Designing a minibinder for a plant ADF-H domain

The target is an ADF-H domain-containing protein from Embryophyta.

Target sequence: MANAASGMAVHDDCKLRFQELKARRIYRFITFKIEHQQVVVDKIGEPTESYDDFQASLPVDECRYAVYDFDFTTDENCQKSKIFFIAWSPDTSKVRMKMVYASSKDRFKRELDGIQVDMQATDPSEMSLDLVKARAF

Starting binder sequence: QVEEYKEAEEELFKAFEAARKFKEEAIKKAKSREEREKLEEKFHEVYEAFLFMFERIEILREIEEEIEERKKKKKQ

Folding the sequences together gives this model.
Amino acid sequence: MANAASGMAVHDDCKLRFQELKARRIYRFITFKIEHQQVVVDKIGEPTESYDDFQASLPVDECRYAVYDFDFTTDENCQKSKIFFIAWSPDTSKVRMKMVYASSKDRFKRELDGIQVDMQATDPSEMSLDLVKARAF
Amino acid sequence: QVEEYKEAEEELFKAFEAARKFKEEAIKKAKSREEREKLEEKFHEVYEAFLFMFERIEILREIEEEIEERKKKKKQ
Repeated sequence: MANAASGMAVHDDCKLRFQELKARRIYRFITFKIEHQQVVVDKIGEPTESYDDFQASLPVDECRYAVYDFDFTTDENCQKSKIFFIAWSPDTSKVRMKMVYASSKDRFKRELDGIQVDMQATDPSEMSLDLVKARAF
Repeated sequence: QVEEYKEAEEELFKAFEAARKFKEEAIKKAKSREEREKLEEKFHEVYEAFLFMFERIEILREIEEEIEERKKKKKQ
């Protein structure tokens, strides 16, 4: 019955919007939520939005998945970017939801081809910009 | 009673978190995509078992909460 792709169903919009972020670089971030037993797009961030805007888009007491298109300059002055996947599981969220999101994460990530960095965060300090920079290099 | 159910939920969540950490270590040791995917599938089954157990305990706690609320109303 179950196979290697076991997990919560993924709405087609998730892959569509992710492909637009990856291929066209027209979104700074995308957040996703589990709703009615499927993963759906929640919010979309414009390229002009900051990392602080992204963090503010995450609910204090609910889980989310997110992808963030992180632009940076290397020590050699080269412009680069990396696509981060962030599993947001705040301590104040319901335990059942933390478990649901953890259970569905692998299947969802497989739907999003091109994730370069994977992070888990239970509070804002675990996904600080400093940590993102450290993982990008 | 309600508190005992809450304590069971907490202990179940602690066990779930231990399993998640063990998965992370096992995935680091995986030598191929095929091996990683097999591990992910098996840990998904483990997570679903935890979810099932947690949900049943949560329902029992909610039933006990309702019983206690009815007792408080009858004391008036």

Every structure and effect on binding here is a computed prediction, plausible perhaps, but not measured.

1. Q: What happens when the binder gets tyrosine in place of Phe13, isoleucine in place of Leu51 and aspartate in place of Glu55? Phe13 touches target Val95, Lys98 and Met99, Leu51 touches Met99 and Val100, and Glu55 has no steady partner. A: Predicted binding is improved, and this candidate becomes the template for further mutations. Tyr13 and Ile51 keep those contacts, while Asp55 takes over from binder Glu58 in a salt bridge to target Arg96. Binder Glu41 also gains bridges to target Arg107 and Arg110. The added charge pairing may help, though no single mutation can be credited.

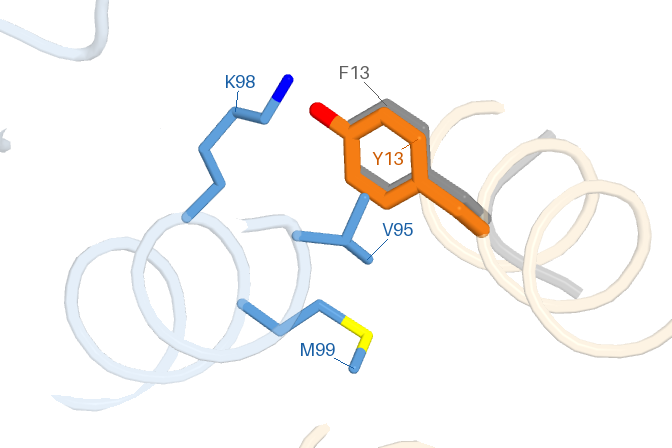
Tyrosine in place of Phe13 beside target Val95, Lys98 and Met99, with the old side chain gray, the new orange and target residues blue. Only one of the repeated predictions is pictured each time, with dashes for its possible hydrogen bonds; only those that persist from model to model count as bonds in the text.

2. Q: What about phenylalanine in place of Tyr13 and leucine in place of both Phe16 and Glu41? On the target, Tyr13 meets Val95, Lys98 and Met99, Phe16 meets Met99 and Ala102, and Glu41 pairs with Arg107 and Arg110. A: The candidate ranks far lower. It cannot be placed reliably, so blaming the lost ring or charge is guesswork.

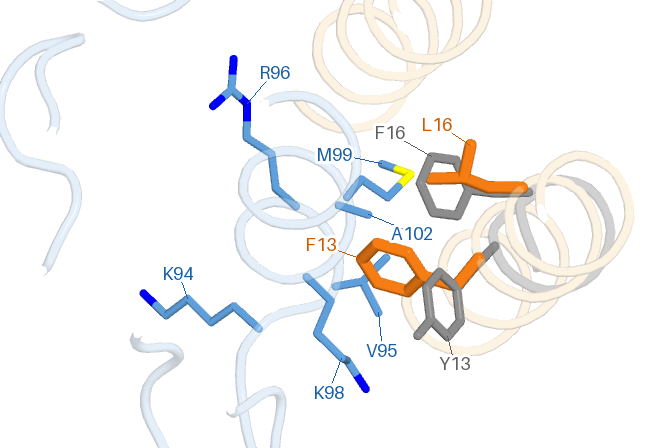
Phenylalanine and leucine in place of Tyr13 and Phe16, overlaid on the template's pose near target Val95, Met99 and Ala102.

3. Q: How does the binder fare with methionine in place of Phe16 and glutamine in place of both Glu41 and Asp55? Phe16 rests against target Met99 and Ala102, while the acids pair with Arg107, Arg110 and Arg96. A: Predicted binding is sharply reduced. No trustworthy arrangement emerges, possibly because neutral glutamine cannot form salt bridges.

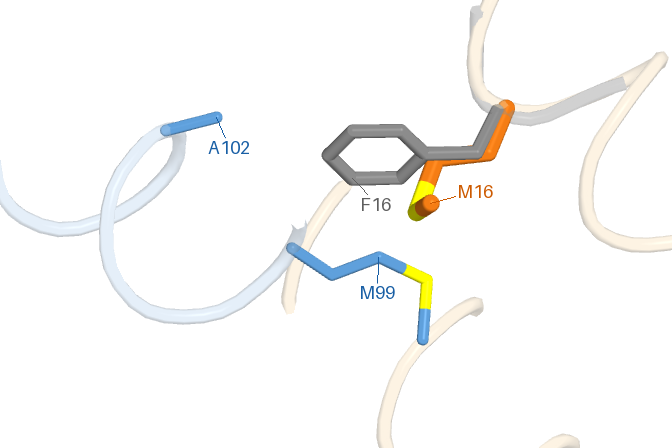
Methionine in place of Phe16, overlaid on the template's pose near target Met99 and Ala102.

4. Q: What comes of aspartate in place of Glu41, tryptophan in place of Phe54 and asparagine in place of Lys75? Glu41 bridges to target Arg107 and Arg110, Phe54 covers Val95, Arg96 and Met99, and Lys75 makes no lasting contact. A: The modelled interaction gets stronger, making this the new template. Asp41 and Trp54 keep the same partners, while binder Glu37 now reaches target Arg110 and binder His44 touches target Ser6. Tryptophan's broader ring may cover its patch better, but its effect is not isolated.

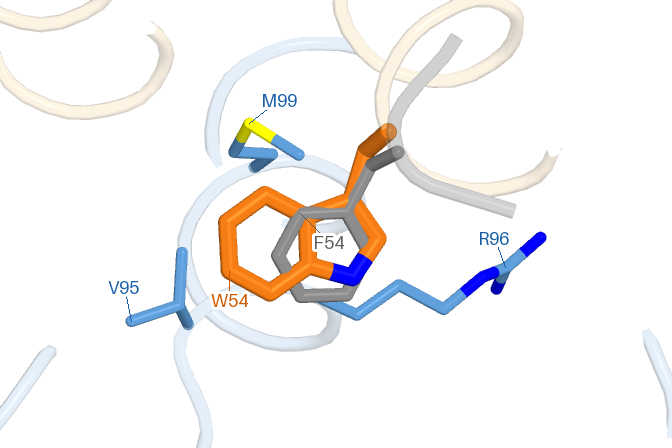
Tryptophan in place of Phe54, with target Val95, Arg96 and Met99.

5. Q: What follows from asparagine in place of Arg20, aspartate in place of Glu37 and proline in place of Tyr47? Arg20 grazes target Ala102, Glu37 contacts Arg110, and Tyr47 lies over Ala102 and Ser103. A: This set is predicted to impair binding severely. Asp37 forms a salt bridge to target Arg110, but binder His44 and Glu48 lose their hydrogen bonds to target Ser103. Proline probably distorts the binder's second helix, which carries both.

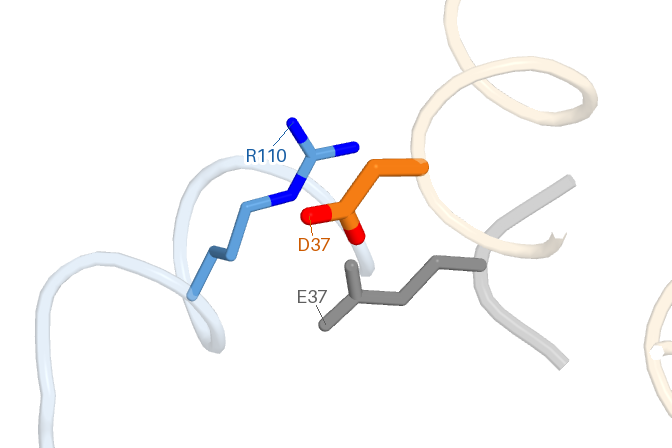
Aspartate in place of Glu37, with target Arg110.

6. Q: How about glutamine in place of Asp41, asparagine in place of His44 and threonine in place of Tyr47? Asp41 pairs with target Arg107 and Arg110, His44 hydrogen-bonds to Ser6 and Ser103, and Tyr47 covers Ala102 and Ser103. A: The candidate ranks much lower. Asn44 and Thr47 still touch target Ser103, but Gln41 only brushes Ala5. The missing salt bridges and hydrogen bonds are plausible causes.

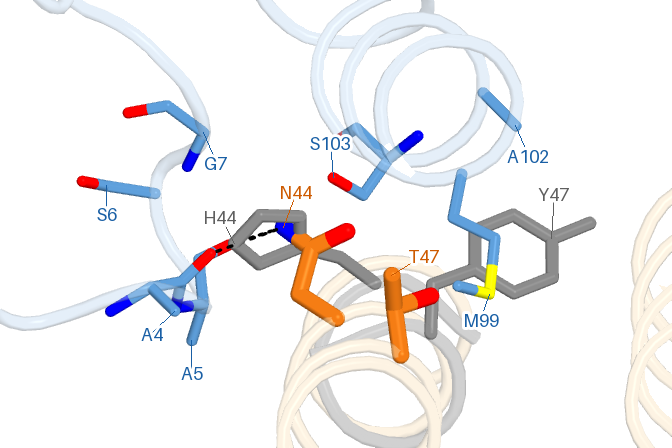
Asparagine and threonine in place of His44 and Tyr47, with target Ser6, Met99, Ala102 and Ser103.

7. Q: What changes with glutamate in place of Asp41, phenylalanine in place of Tyr47 and threonine in place of Ile51? Their respective target partners are Arg107 and Arg110, Ala102 and Ser103, and Met99 and Val100. A: Predicted binding is reduced. Phe47 keeps the ring's contacts, but Glu41 bridges only to target Arg107, and Thr51 leaves Met99 and Val100 for Arg96. Small, polar threonine probably suits that greasy patch poorly.

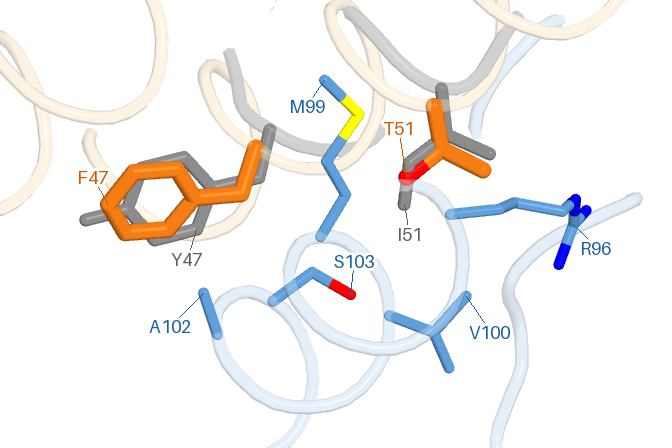
Threonine and phenylalanine in place of Ile51 and Tyr47, with target Arg96, Met99, Val100 and Ser103.

8. Q: What happens with tyrosine in place of both Phe16 and Ile51, and methionine in place of Trp54? All three original residues press against target Met99. A: The modelled interaction gets much weaker. The binder sits differently, with Tyr51 hydrogen-bonding to target Arg96 and Tyr16 out of contact with Ala102. The reshaped side chains may no longer fit together in the original orientation.

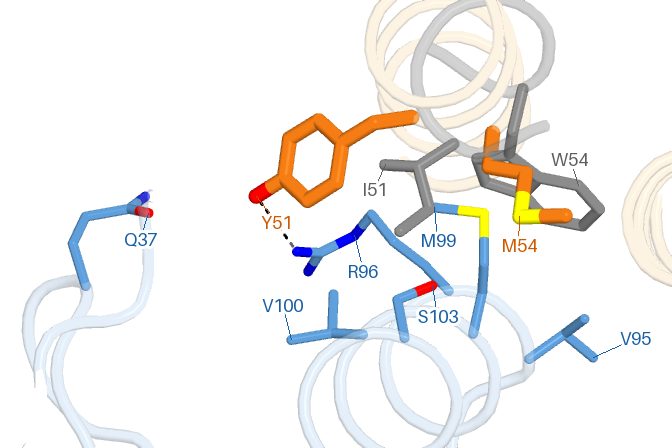
Tyrosine and methionine in place of Ile51 and Trp54, with target Val95, Arg96, Met99 and Val100.

9. Q: What about asparagine in place of Glu40, tyrosine in place of Asp41 and histidine in place of Tyr47? Both acids pair with target Arg110, Asp41 also with Arg107, and Tyr47 covers Ala102 and Ser103. A: Predicted binding is greatly reduced. Those salt bridges vanish, and His47 touches only target Ser103. Asn40 removes a like-charge pairing with target Asp106, but any relief seems outweighed by the losses.

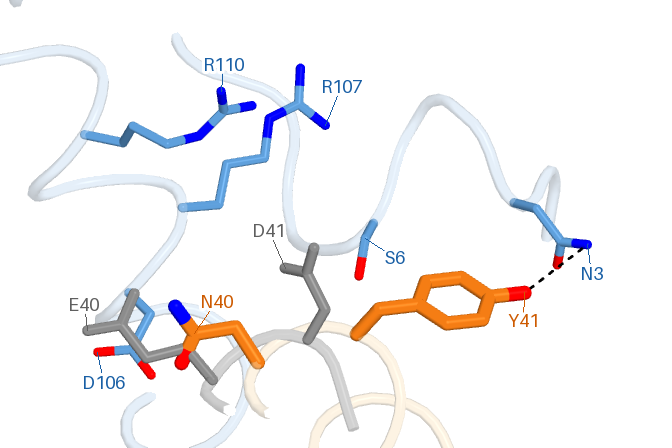
Asparagine and tyrosine in place of Glu40 and Asp41, with target Asp106, Arg107 and Arg110.

10. Q: What results from glutamate in place of Arg20, threonine in place of Lys23 and arginine in place of Glu37? Arg20 skims target Ala102, Lys23 pairs with Asp106, and Glu37 contacts Arg110. A: This candidate ranks far lower. Its placement is uncertain, though the lost lysine and repulsion between binder Arg37 and target Arg110 could both contribute.

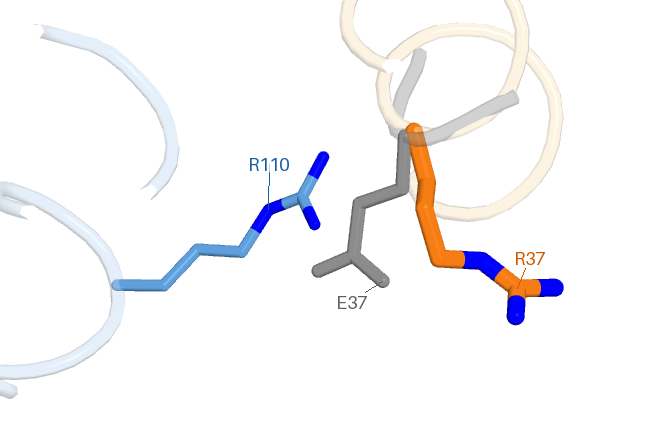
Arginine in place of Glu37, overlaid on the template's pose near target Arg110.

11. Q: How does the binder fare with leucine in place of both Phe16 and Asp41, and phenylalanine in place of Tyr47? The original rings span target Met99, Ala102 and Ser103, while Asp41 bridges to Arg107 and Arg110. A: The mutations are predicted to impair binding greatly. There is no dependable complex to inspect, as with candidate 2, which shares both leucines and makes them the likelier culprits.

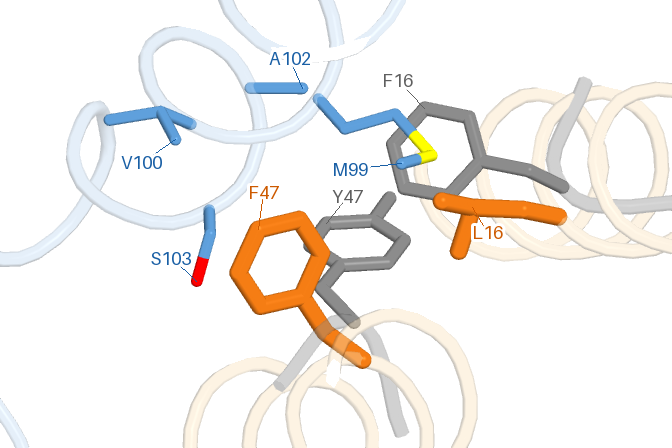
Phenylalanine and leucine in place of Tyr47 and Phe16, overlaid on the template's pose near target Met99, Ala102 and Ser103.

12. Q: What comes of lysine in place of Glu24, tyrosine in place of Ile51 and leucine in place of Asp55? Glu24 brushes target Lys105, Ile51 meets Met99 and Val100, and Asp55 pairs with Arg96. A: Predicted binding is steeply reduced. The contacts are unresolved, but tyrosine may be too bulky here, and leucine cannot sustain a salt bridge.

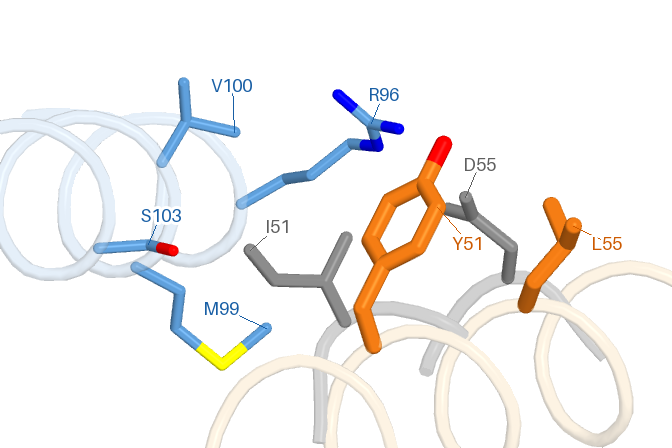
Tyrosine and leucine in place of Ile51 and Asp55, overlaid on the template's pose near target Arg96, Met99 and Val100.

13. Q: How about valine in place of Asp41, leucine in place of His44 and tyrosine in place of Asp55? The aspartates engage target Arg107, Arg110 and Arg96, and His44 hydrogen-bonds to Ser6 and Ser103. A: The modelled interaction gets far weaker. No convincing binding position appears, perhaps because so much polar pairing is removed at once.

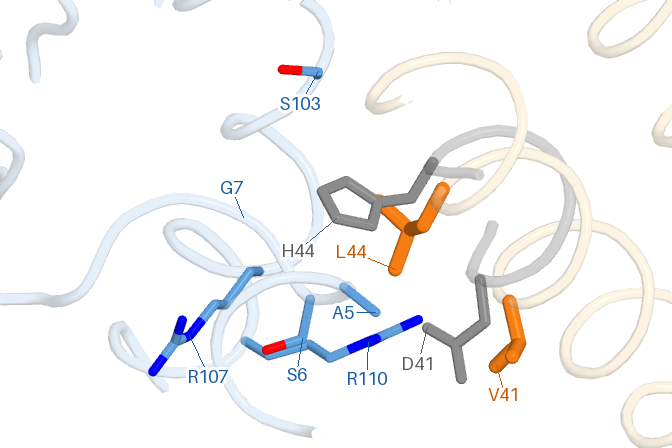
Leucine and valine in place of His44 and Asp41, with target Ser6, Ser103, Arg107 and Arg110.

14. Q: What follows from glutamine in place of Glu17, lysine in place of His44 and phenylalanine in place of Tyr47? Glu17 has no regular partner, His44 contacts target Ser6, Ser103 and Arg107, and Tyr47 covers Ala102 and Ser103. A: Predicted binding is essentially unchanged, so the template stays. Lys44 loses target Ser103 but still hydrogen-bonds to the Ser6 backbone and touches Arg107. Phe47 keeps the ring's contacts, suggesting that the hydroxyl is dispensable.

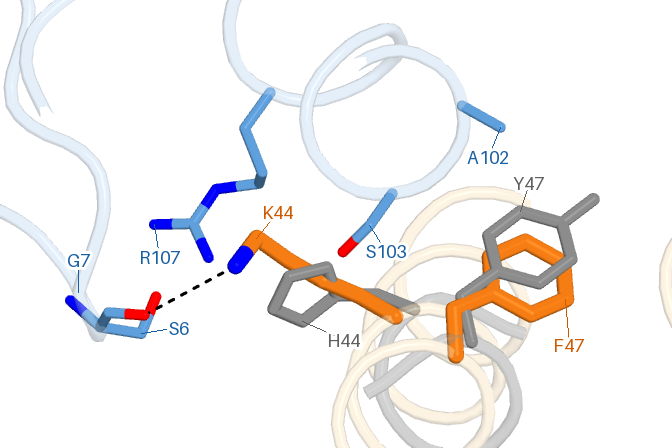
Lysine and phenylalanine in place of His44 and Tyr47, with target Ser6, Ala102, Ser103 and Arg107.

15. Q: What happens with phenylalanine in place of Tyr13, leucine in place of Phe16 and arginine in place of Glu48? The original rings cover target Val95, Met99 and Ala102, and Glu48 hydrogen-bonds to Ser103. A: The candidate ranks much lower. No reliable contacts are available to explain why, though losing Phe16 is a recurring suspect.

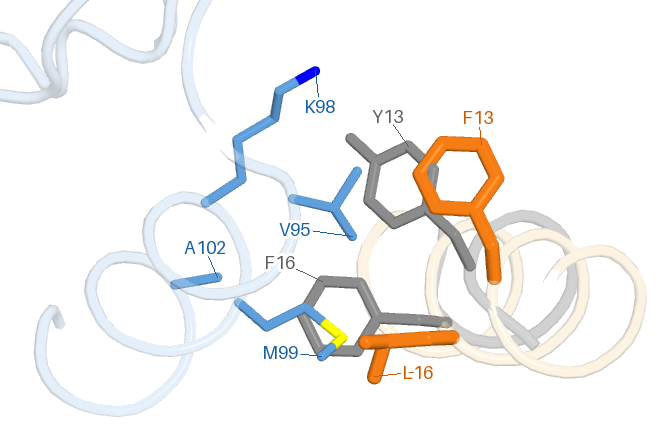
Phenylalanine and leucine in place of Tyr13 and Phe16, overlaid on the template's pose near target Val95, Lys98, Met99 and Ala102.

16. Q: What about alanine in place of Phe16, leucine in place of Lys23 and tyrosine in place of Glu24? Phe16 sits against target Met99 and Ala102, Lys23 bridges to Asp106, and Glu24 grazes Lys105. A: Predicted binding is heavily reduced. Ala16 scarcely reaches target Met99, and Leu23 has no steady partner. A new hydrogen bond from Tyr24 to target Asp106 apparently cannot compensate.

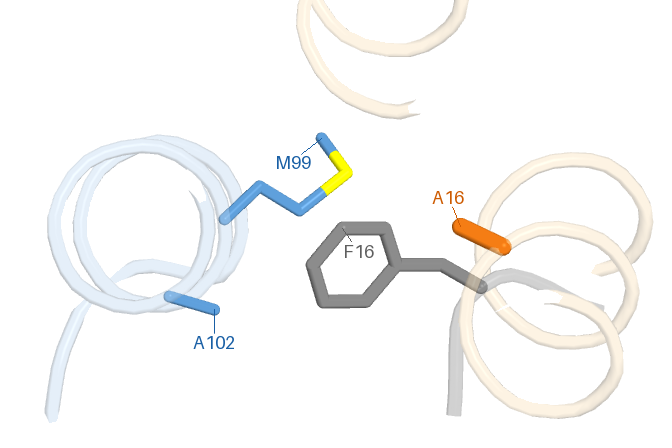
Alanine in place of Phe16, with target Met99 and Ala102.

17. Q: What results from arginine in place of Tyr13, asparagine in place of Trp54 and threonine in place of Asp55? Both rings lie against target Val95 and Met99, and Asp55 pairs with Arg96. A: The modelled interaction gets much weaker. Where the binder sits is unclear, but polar side chains are probably poor cover for this hydrophobic patch.

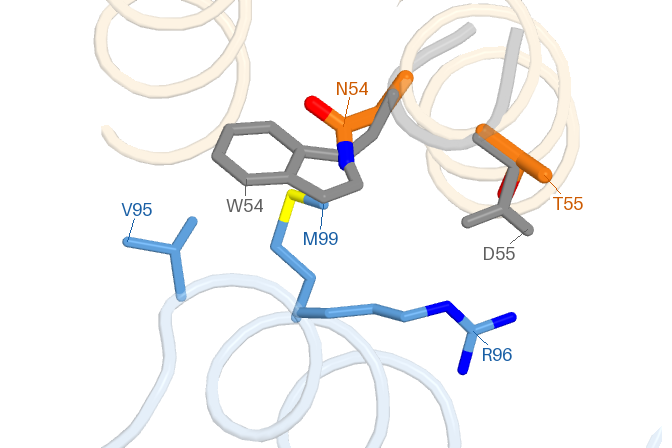
Asparagine and threonine in place of Trp54 and Asp55, overlaid on the template's pose near target Val95, Arg96 and Met99.

18. Q: How does the binder fare with tyrosine in place of Arg20, phenylalanine in place of Tyr47 and asparagine in place of Glu62? Arg20 skims target Ala102, Tyr47 covers Ala102 and Ser103, and Glu62 makes no lasting contact. A: The candidate ranks higher and becomes the template. Tyr20 settles against target Ala102 and hydrogen-bonds to Lys105, while Phe47 retains Ser103. Trading a positive charge near that lysine for a hydrogen-bonding ring plausibly helps, although the other mutations may contribute.

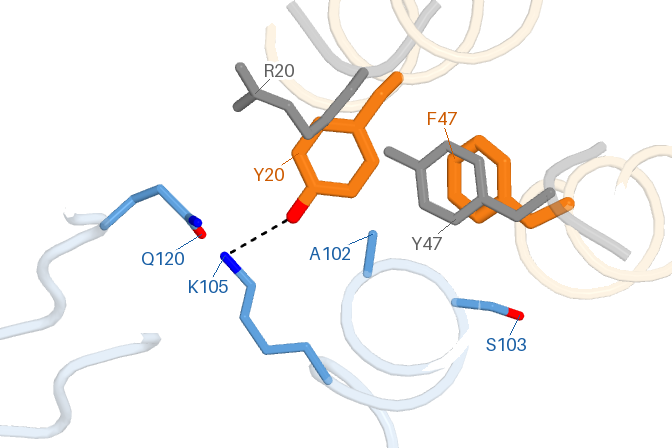
Phenylalanine and tyrosine in place of Tyr47 and Arg20, with target Ala102, Ser103 and Lys105.

19. Q: What comes of phenylalanine in place of Tyr20, aspartate in place of Glu40 and valine in place of Ile51? Tyr20 contacts target Ala102 and Lys105, Glu40 meets Asp106 and Arg110, and Ile51 touches Met99 and Val100. A: These conservative mutations are predicted to impair binding severely. Asp40 and Val51 keep their partners, but Phe20 cannot hydrogen-bond to target Lys105. Hydrogen bonds from binder Glu37 to target Arg110, and from the His44 and Glu48 positions to the target's Ser103 side chain, also disappear. The shorter residues may subtly shift the fit.

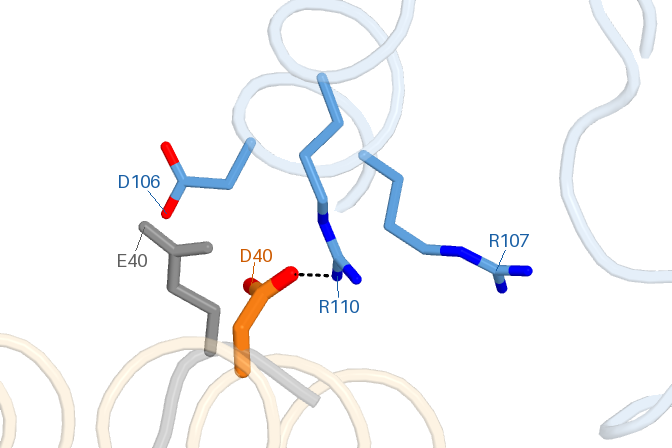
Aspartate in place of Glu40, with target Asp106, Arg107 and Arg110.

The best design is candidate 18, which also carries the mutations of candidates 1 and 4. It ranks far higher than the starting binder, and its interface is predicted with confidence.

Final binder sequence: QVEEYKEAEEELYKAFEAAYKFKEEAIKKAKSREEREKLEDKFHEVFEAFIFMWDRIEILRNIEEEIEERKKKKNQ

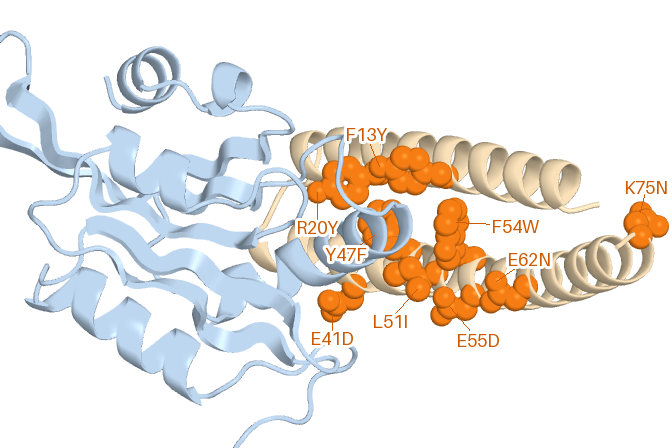
The final complex, with the target pale blue, the binder pale orange and side chains that differ from the start as orange spheres.

The predictions favor hydrophobic cover for target Val95, Met99, Val100 and Ala102, supplied by binder Tyr13, Phe16, Ile51 and Trp54. They also favor tyrosine at binder position 20, reaching target Lys105, and phenylalanine or tyrosine at 47, over target Ser103.

Around this core, the preferred designs match charges: acids at binder positions 37, 40 and 41 face target Arg107 and Arg110, binder Asp55 faces Arg96, and binder Lys23 faces Asp106. Binder His44 and Glu48 hydrogen-bond to target Ser103, though lysine appears tolerable at 44.

The predictions argue against replacing binder Phe16, removing those acids, putting proline in the second helix, or giving position 51 a smaller or much bulkier side chain. Because the mutations always come in groups, each of these preferences remains an inference.